# Designing a minibinder against an IPExxxVDY family protein

The target is an IPExxxVDY family protein from Bacteroidota.

Target sequence: MAKKLFLEGDFFEGYYLLGIVCGQPDYRLTHFINQNCGLNLKKYKNFSPQQEAASGFSWFHYPDEKRRTQYYFMQNKNGEKVILASLRKFDYLLLIYGNAFKGFLEELLADLRKTPYVVAVFELDLNKLKMGALFIEKNELHALEQLGRQNI

Starting binder: EEEDELEIVRRIKIEYRNSLRDDDDDDDDDDDEAYERKIKRLMKAFRKVVPVSDDVTDIIIRRLKKRRKYKLSPKFLIILAVRLYRKLQSQ

Folding the sequences together gives this model.
Amino acid sequence: MAKKLFLEGDFFEGYYLLGIVCGQPDYRLTHFINQNCGLNLKKYKNFSPQQEAASGFSWFHYPDEKRRTQYYFMQNKNGEKVILASLRKFDYLLLIYGNAFKGFLEELLADLRKTPYVVAVFELDLNKLKMGALFIEKNELHALEQLGRQNI
Amino acid sequence: EEEDELEIVRRIKIEYRNSLRDDDDDDDDDDDEAYERKIKRLMKAFRKVVPVSDDVTDIIIRRLKKRRKYKLSPKFLIILAVRLYRKLQSQ
Repeated sequence: MAKKLFLEGDFFEGYYLLGIVCGQPDYRLTHFINQNCGLNLKKYKNFSPQQEAASGFSWFHYPDEKRRTQYYFMQNKNGEKVILASLRKFDYLLLIYGNAFKGFLEELLADLRKTPYVVAVFELDLNKLKMGALFIEKNELHALEQLGRQNI
Repeated sequence: EEEDELEIVRRIKIEYRNSLRDDDDDDDDDDDEAYERKIKRLMKAFRKVVPVSDDVTDIIIRRLKKRRKYKLSPKFLIILAVRLYRKLQSQ
């Protein structure tokens, strides 16, 4: 039997978005997240979803090859600039692409909520985000540009 | 996941860019037929890199067509196609 949901799946299938409230700097928070959640987020070039933002937003990536899961962790706010304005209350965003294990998201949420200085973590509904598809596209293209090409 | 996803995507991007040399104005249109032509060109490039059956090709094309309203770039459509293919391989 063909899996009906897979054949008719929506655009956001396999994507999850978490909003994180935490007042710590990105490098301290990612250190604690890596320890508490078993991730290996590493910093890459700042994310500039609009061409011009002089500084952009800090951006971290972890490709978990064993689970075929991609993690994209980033500032949502940098001064007056915000990546996703409707989500302004969150200091950080964690975008995830992958094949869900049974319970993996619940386990990740629990570990994030135990992470030092994290005030709150919420799973956000990508289907309700007006700019959700563009946000995902910009992240995937940003990752693609950094992982193999240096000079084009 | 024997070959890095990034490398597969890059090889398909090259084949896709080469195909554009023959059809320079068709992608300016913003209608359903232009989007379908883009997907077919993309899948032709995909198949030069990843040999897949006609049945798998049709599944991927159908899934990409459902995303027309998002106006996704060809680069991102290639990423989605590769991920769809890999998902079909793992069942």

All structures and binding effects described here are computed, and none has been measured.

## Mutant 1

What does p.Glu1Asp do at the binder's N-terminus?

Result: Predicted binding is about the same, so the starting design remains the current lead. Neither side chain makes a lasting contact with the target, and both are acidic. Elsewhere, binder Arg86 gains a salt bridge to target Glu65 and binder Arg63 stops packing against target Leu7, with little net effect.

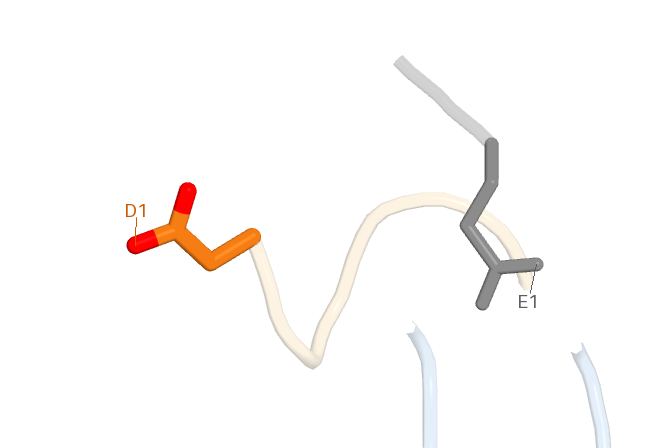
The p.Glu1Asp site, with the old binder overlaid on the new pose, has the old side chain in gray and the new in orange, while target residues, blue in close-ups, are too distant to appear. The close-ups each come from a single predicted structure, whose polar contacts are dashed; the description keeps to bonds found in a majority of the models.

## Mutant 2

How does p.Leu6Ile + p.Ile59Val, in helices 1 and 3, compare with the current lead?

Result: This mutant is a better predicted binder and becomes the current lead. Binder Leu6 rests against target Leu147, whereas Ile6 reaches both Leu144 and Leu147. Binder Ile59 only grazes target Leu7, and Val59 has no persistent contact. Broader hydrophobic packing at position 6 is a plausible cause, although neither change is tested alone.

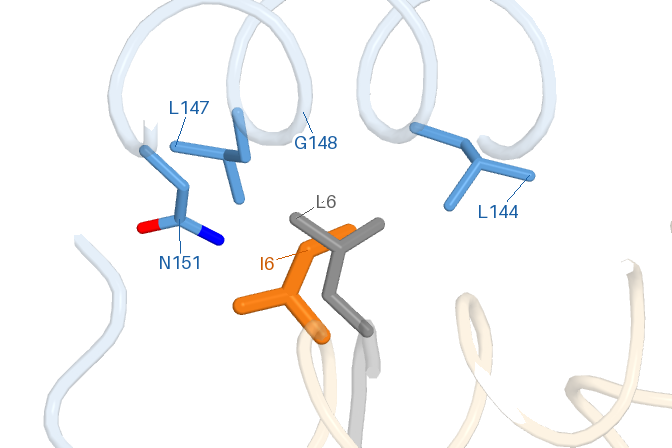
The p.Leu6Ile change is shown beside target Leu144, Leu147, Gly148 and Asn151.

## Mutant 3

What follows from p.Asp4Phe + p.Lys87Gln, in the N-terminal loop and helix 4?

Result: Computed binding goes down sharply, and the pair is discarded. In the current lead, binder Asp4 lies against the like-charged target Glu65, while binder Lys87 forms a salt bridge with target Glu13 and touches Asn99. The mutant has no reliable docked position. Any relief of repulsion at position 4 seems to be outweighed, whether by the bulky ring or by the lost lysine.

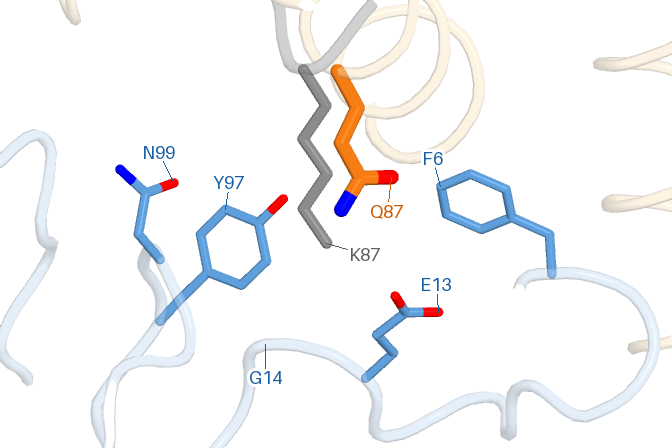
The p.Lys87Gln change appears with target Phe6, Glu13, Tyr97 and Asn99.

## Mutant 4

How does the binder respond to p.Val9Phe + p.Lys87Thr?

Result: It is a far poorer predicted binder, so the current lead stays. Binder Val9, in helix 1, sits against target Leu144, where a phenylalanine might crowd the contact. Threonine at binder position 87 is short and cannot form the salt bridge to target Glu13. The complex cannot be modelled with confidence, and either change could be responsible.

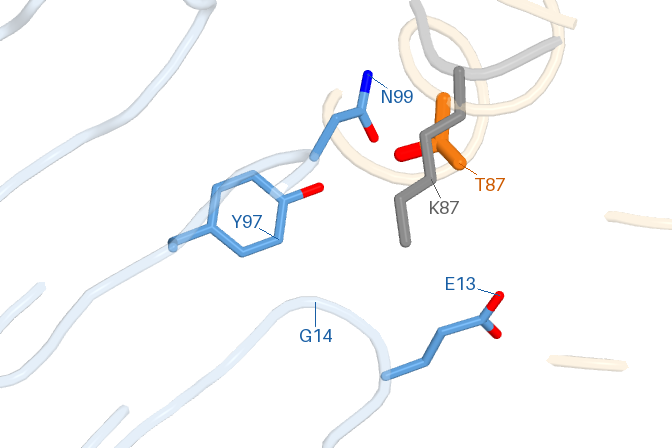
Target Glu13, Gly14, Tyr97 and Asn99 surround p.Lys87Thr.

## Mutant 5

What happens with p.Val9Ala + p.Lys87Ala?

Result: The pair is predicted to be very damaging and is dropped. Alanine offers less surface to target Leu144 than binder Val9 does, and it has neither the reach nor the charge of binder Lys87. No dependable binding arrangement emerges. Larger and smaller residues at position 9 both fare badly, but each comes with a Lys87 change, so valine's own importance is unresolved.

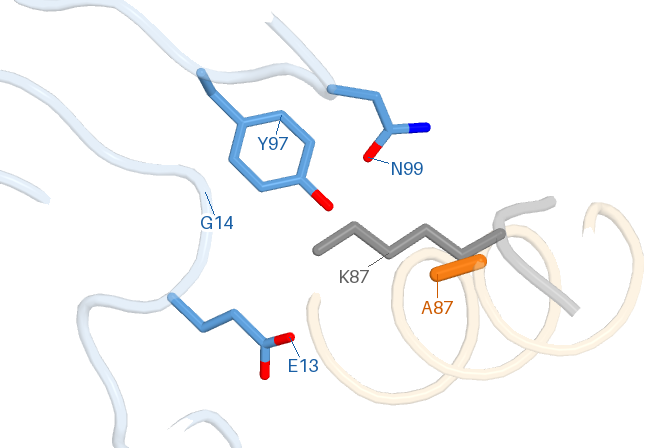
The p.Lys87Ala site is drawn with target Glu13, Tyr97 and Asn99.

## Mutant 6

What is the effect of p.Arg86Tyr + p.Lys87Leu, neighbors in helix 4?

Result: Predicted binding is much weaker, and neither change is kept. Binder Arg86 forms a salt bridge with target Glu65 and contacts target Arg68 despite their like charge, including through a backbone hydrogen bond. Tyr86 retains only packing against Arg68. Binder Leu87 touches target Glu13 without pairing with its charge. Removing both positive charges beside these glutamates probably costs more than new contacts with target Phe11 repay.

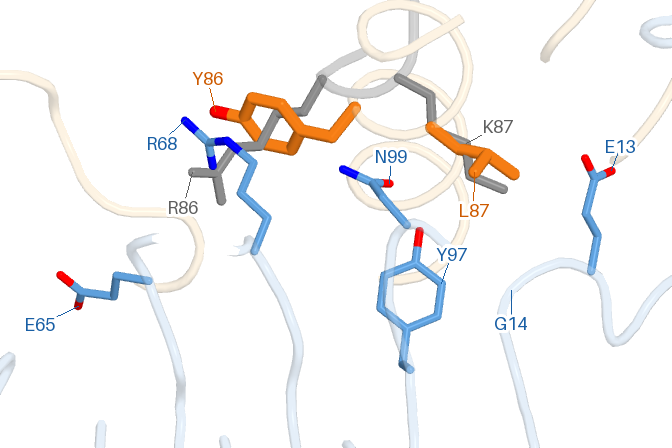
The p.Arg86Tyr + p.Lys87Leu pair is shown with target Glu13, Glu65, Arg68 and Asn99.

## Mutant 7

How does p.Lys75Ala + p.Arg83His, also in helix 4, fare?

Result: The pair is expected to hurt binding badly and is set aside. Binder Lys75 merely brushes target Leu141. Binder Arg83, however, hydrogen-bonds to target Tyr15 and Tyr72, lies against Tyr97 and forms a salt bridge with Glu140. The mutant's placement is uncertain. Histidine, shorter and mostly neutral, is the likelier cause, though this pairing cannot prove it.

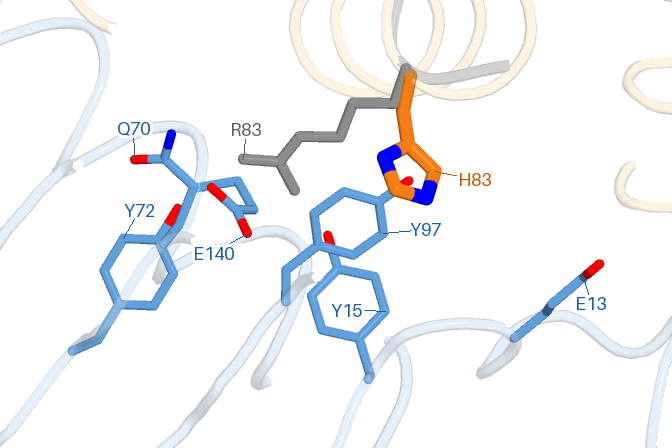
The p.Arg83His change is overlaid on the earlier pose, near target Tyr15, Tyr72, Tyr97 and Glu140.

## Mutant 8

What comes of p.Leu72Lys + p.Lys87Met?

Result: Computed binding goes down, and the current lead is retained. Binder Leu72, in the loop before helix 4, packs against target Phe11. Lys72 gives that up for a glancing contact with target Glu137. Binder Met87 touches target Glu13 but loses the salt bridge and the Asn99 contact. Both the hydrophobic and the polar losses may contribute.

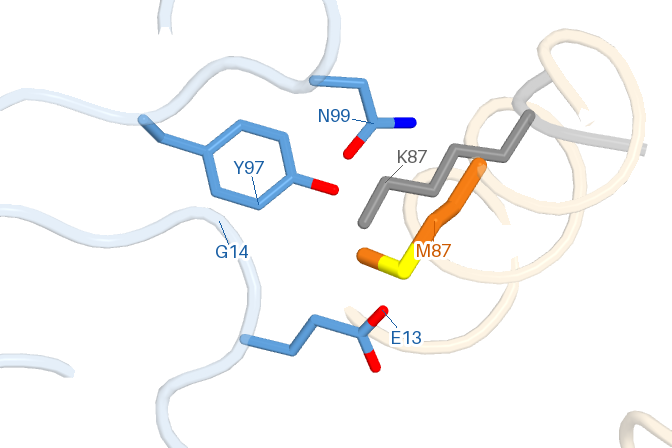
The p.Lys87Met change is seen with target Glu13, Tyr97 and Asn99.

## Mutant 9

What does p.Phe76Ala do in helix 4?

Result: This single change gives a much poorer predicted binder and is not kept. Binder Phe76 nestles among target Phe11, Ile136, Glu137 and Glu140, linking a target loop to a target helix. With alanine, no trustworthy complex is obtained. A methyl group presumably leaves most of that space empty, which suggests that the ring is an anchor.

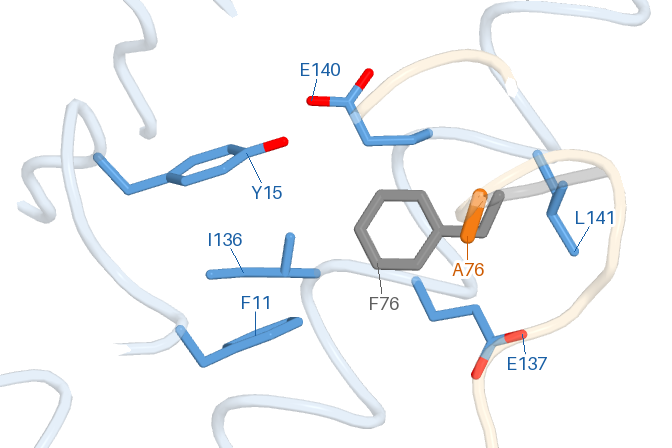
The p.Phe76Ala change is overlaid on the earlier pose, among target Phe11, Ile136, Glu137 and Glu140.

## Mutant 10

How does p.Glu2Tyr affect the design?

Result: Predicted binding is weaker, so Glu2 stays. This binder loop residue forms a salt bridge with target Arg68. Tyr2 instead hydrogen-bonds to target His61 and lies against Pro63, Gln70 and Leu147, while binder Asp4 and Arg86 lose their contacts with target Glu65. The new packing apparently does not make up for the lost charge pairs.

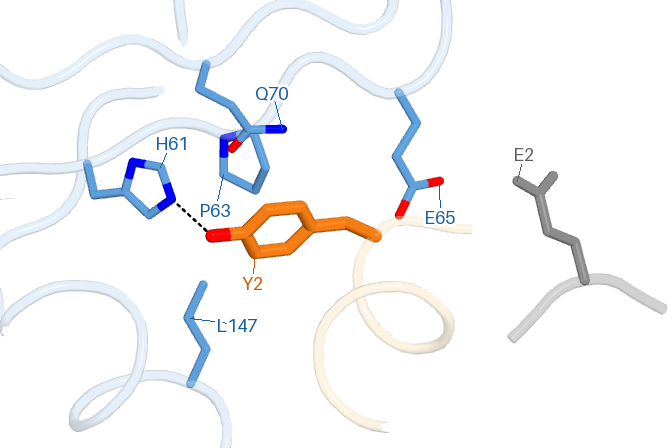
The p.Glu2Tyr change is shown with target His61, Pro63, Gln70 and Leu147, with the old binder overlaid on the new pose.

## Mutant 11

What is the outcome of p.Glu2Asn + p.Phe76Val?

Result: Computed binding falls steeply, and the pair is discarded. Binder Asn2 lacks the charge that pairs with target Arg68, and binder Val76 is much smaller than the ring that spans target Phe11 and Ile136. The mutant cannot be placed reliably. Given the alanine result, the loss of Phe76 may be enough, but Asn2 could add to it.

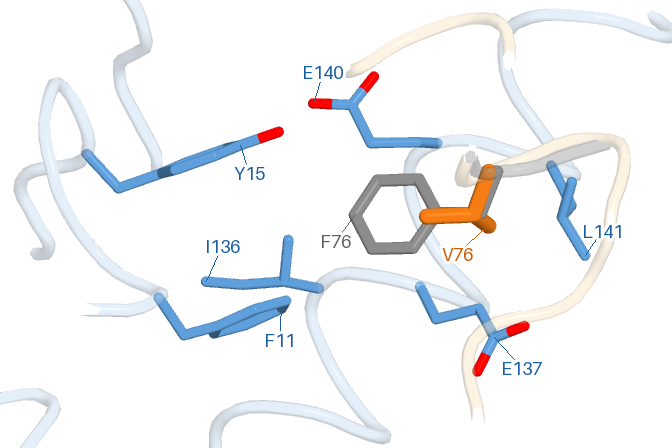
The p.Phe76Val change is overlaid on the earlier pose, beside target Phe11, Ile136, Glu137 and Glu140.

## Mutant 12

What does p.Arg83Trp do?

Result: The change is predicted to be highly damaging, and the current lead stands. No credible docked arrangement is found. Tryptophan might seem suited to target Tyr15, Tyr72 and Tyr97, but it cannot form arginine's salt bridge with target Glu140, and its rigid ring is unlikely to reproduce the hydrogen bonds. As with histidine, an aromatic side chain appears to be no substitute.

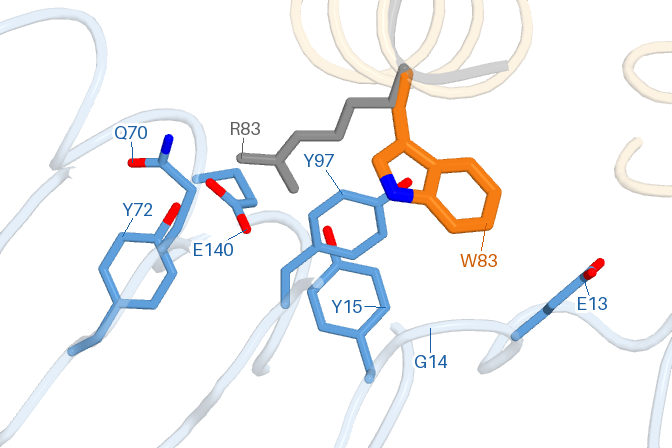
The p.Arg83Trp change is overlaid on the earlier pose, among target Tyr15, Tyr72, Tyr97 and Glu140.

## Mutant 13

How does p.Val56Glu, in helix 3, compare with the current lead?

Result: Predicted binding is stronger, and this mutant becomes the current lead. Neither residue makes a sustained contact with the target, so the contacts do not explain the gain. Glutamate generally suits helices better than valine does, and an effect on the binder's own fold is one possibility.

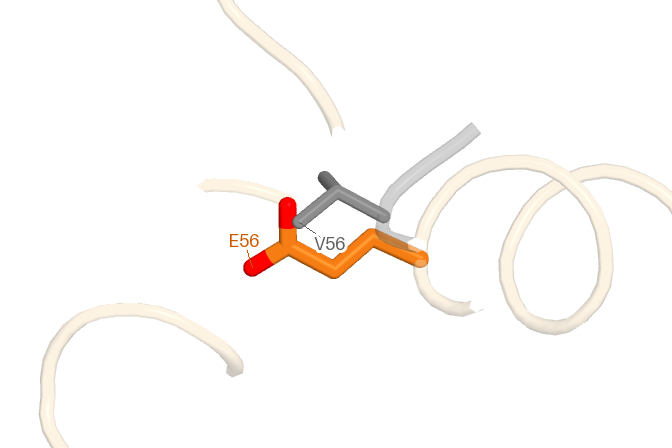
The p.Val56Glu site has no target residue near enough to be drawn.

## Mutant 14

What is the effect of p.Phe76Tyr?

Result: The change is expected to hurt greatly, so Phe76 is retained. Binder Tyr76 still touches target Phe11, Glu137 and Glu140, but trades Ile136 for Leu141. Binder Arg63 also loses its salt bridge to target Glu13, and binder Arg67 its hydrogen bond to the backbone of target Asp10. The added hydroxyl may displace the ring. Together with alanine and valine, this suggests a site selective for both size and shape.

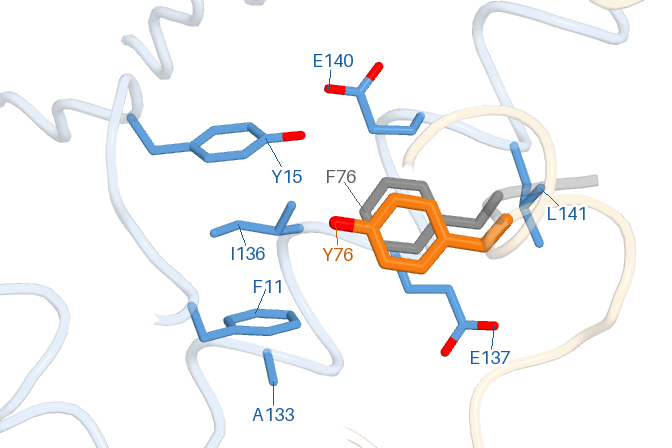
The p.Phe76Tyr change is shown with target Phe11, Ile136, Glu137, Glu140 and Leu141.

## Mutant 15

What follows from p.Arg10Phe + p.Arg67Tyr, in helices 1 and 3?

Result: Computed binding goes up, and the mutant takes over as the current lead. Binder Arg10 has no lasting contact, whereas Phe10 lies against target Leu144 and Gly148, where the missing side chain of glycine can leave room for a ring. Binder Tyr67 keeps arginine's packing against target Phe11 but loses its hydrogen bond to the backbone of target Asp10.

Binder Val59 and Leu84 gain contacts with target Leu5 and Leu7, respectively, while binder Arg63 and Lys87 lose their salt bridges to target Glu13. Those bridges therefore seem dispensable here. Added hydrophobic packing probably explains the gain, although the two changes cannot be separated.

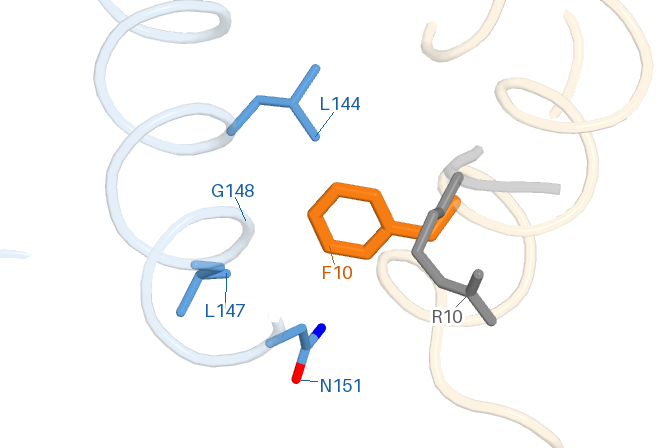
The p.Arg10Phe change appears beside target Leu144, Leu147, Gly148 and Asn151.

## Mutant 16

What does p.Asp55Ile do in helix 3?

Result: It is predicted to be tolerated, with no clear gain, and is not carried forward. Binder Asp55 only skims target Leu5, while Ile55 packs against it. The chemistry matches better, but this contact near the target's N-terminus seems to add little.

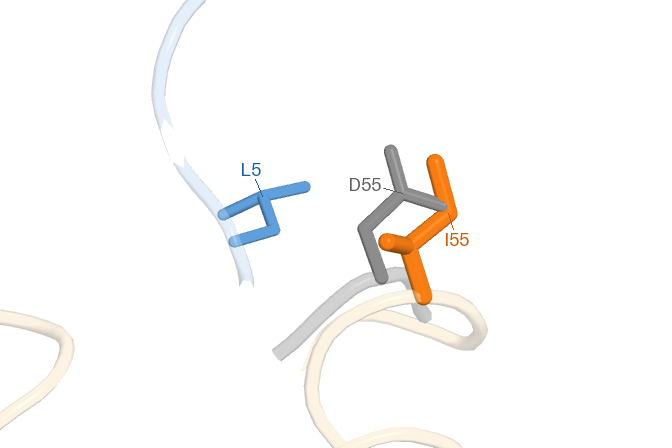
The p.Asp55Ile change is drawn next to target Leu5.

## Mutant 17

How does p.Tyr70Asp + p.Leu72Ala fare?

Result: This is a poorer predicted binder, so the current lead stays. Binder Tyr70, in helix 3, and Leu72 both pack against target Phe11. Asp70 keeps only tyrosine's contact with target Ala133, and Ala72 just grazes target Glu137. Binder Phe76 also parts from Phe11. New hydrogen bonds from binder Arg63, Tyr67 and Arg83 apparently cannot offset the breakup of this hydrophobic cluster.

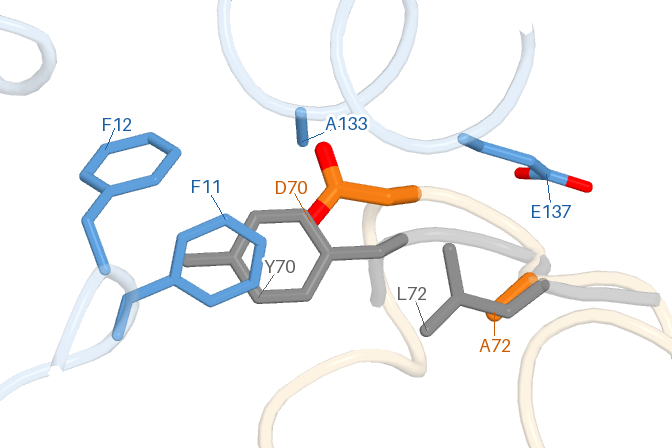
The p.Tyr70Asp + p.Leu72Ala pair is shown with target Phe11, Phe12, Ala133 and Glu137.

## Mutant 18

What happens with p.Arg83Met?

Result: Predicted binding is far weaker, and the change is discarded. In the current lead, binder Arg83 hydrogen-bonds to target Tyr15, lies against Tyr97 and pairs with Glu140. Methionine is long and flexible but lacks the charged, hydrogen-bonding tip, and the mutant yields no reliable complex. With histidine and tryptophan, this points to a need for arginine's guanidinium group.

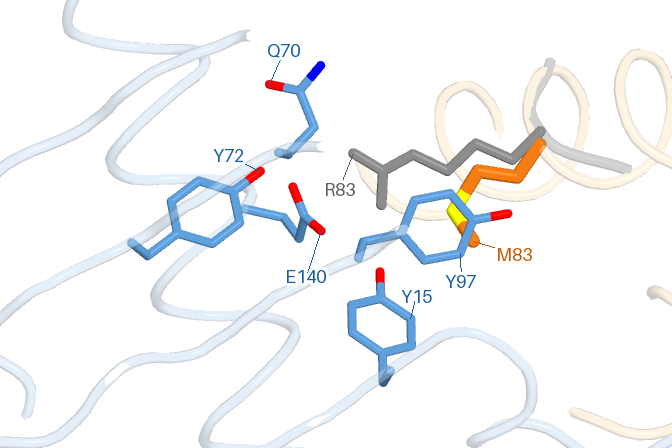
The p.Arg83Met change is overlaid on the earlier pose, near target Tyr15, Tyr72, Tyr97 and Glu140.

## The final design

The best design is mutant 15, which carries p.Leu6Ile + p.Arg10Phe + p.Val56Glu + p.Ile59Val + p.Arg67Tyr. It is a far better predicted binder than the starting design, and its interface is modelled with confidence.

Final sequence: EEEDEIEIVFRIKIEYRNSLRDDDDDDDDDDDEAYERKIKRLMKAFRKVVPVSDDETDVIIRRLKKYRKYKLSPKFLIILAVRLYRKLQSQ

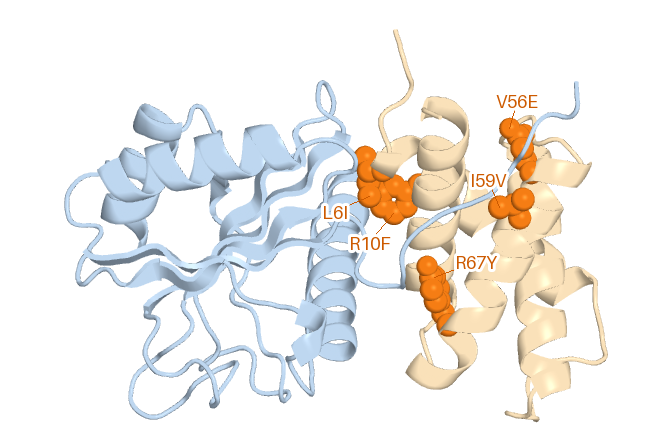
The final complex has the target in pale blue, the binder in pale orange and the side chains that differ from the start as orange spheres.

## What this target wants from a binder

The predictions favor two anchors on binder helix 4: Phe76, among target Phe11, Ile136, Glu137 and Glu140, and Arg83, which joins target Tyr15, Tyr97 and Glu140. Every tested replacement at either position fares much worse, even tyrosine for phenylalanine.

Around these anchors, the predictions favor aromatic or hydrophobic side chains. Binder Tyr67, Tyr70 and Leu72 gather around target Phe11, while binder Ile6 and Phe10 cover target Leu144, Leu147 and Gly148. Binder Val59, Arg63, Leu84 and Leu88 also meet the target's N-terminal loop around Leu7, though their individual roles are untested.

Binder Glu2 is favored opposite target Arg68, and Glu56 is preferred to valine despite making no steady contact. Keeping binder Arg86 and Lys87 is prudent, although they are changed only in pairs and the final design does without the salt bridge to target Glu13. The predictions argue against altering either anchor, putting small or charged residues at positions 70 and 72, and trading the charge of Glu2 for extra packing.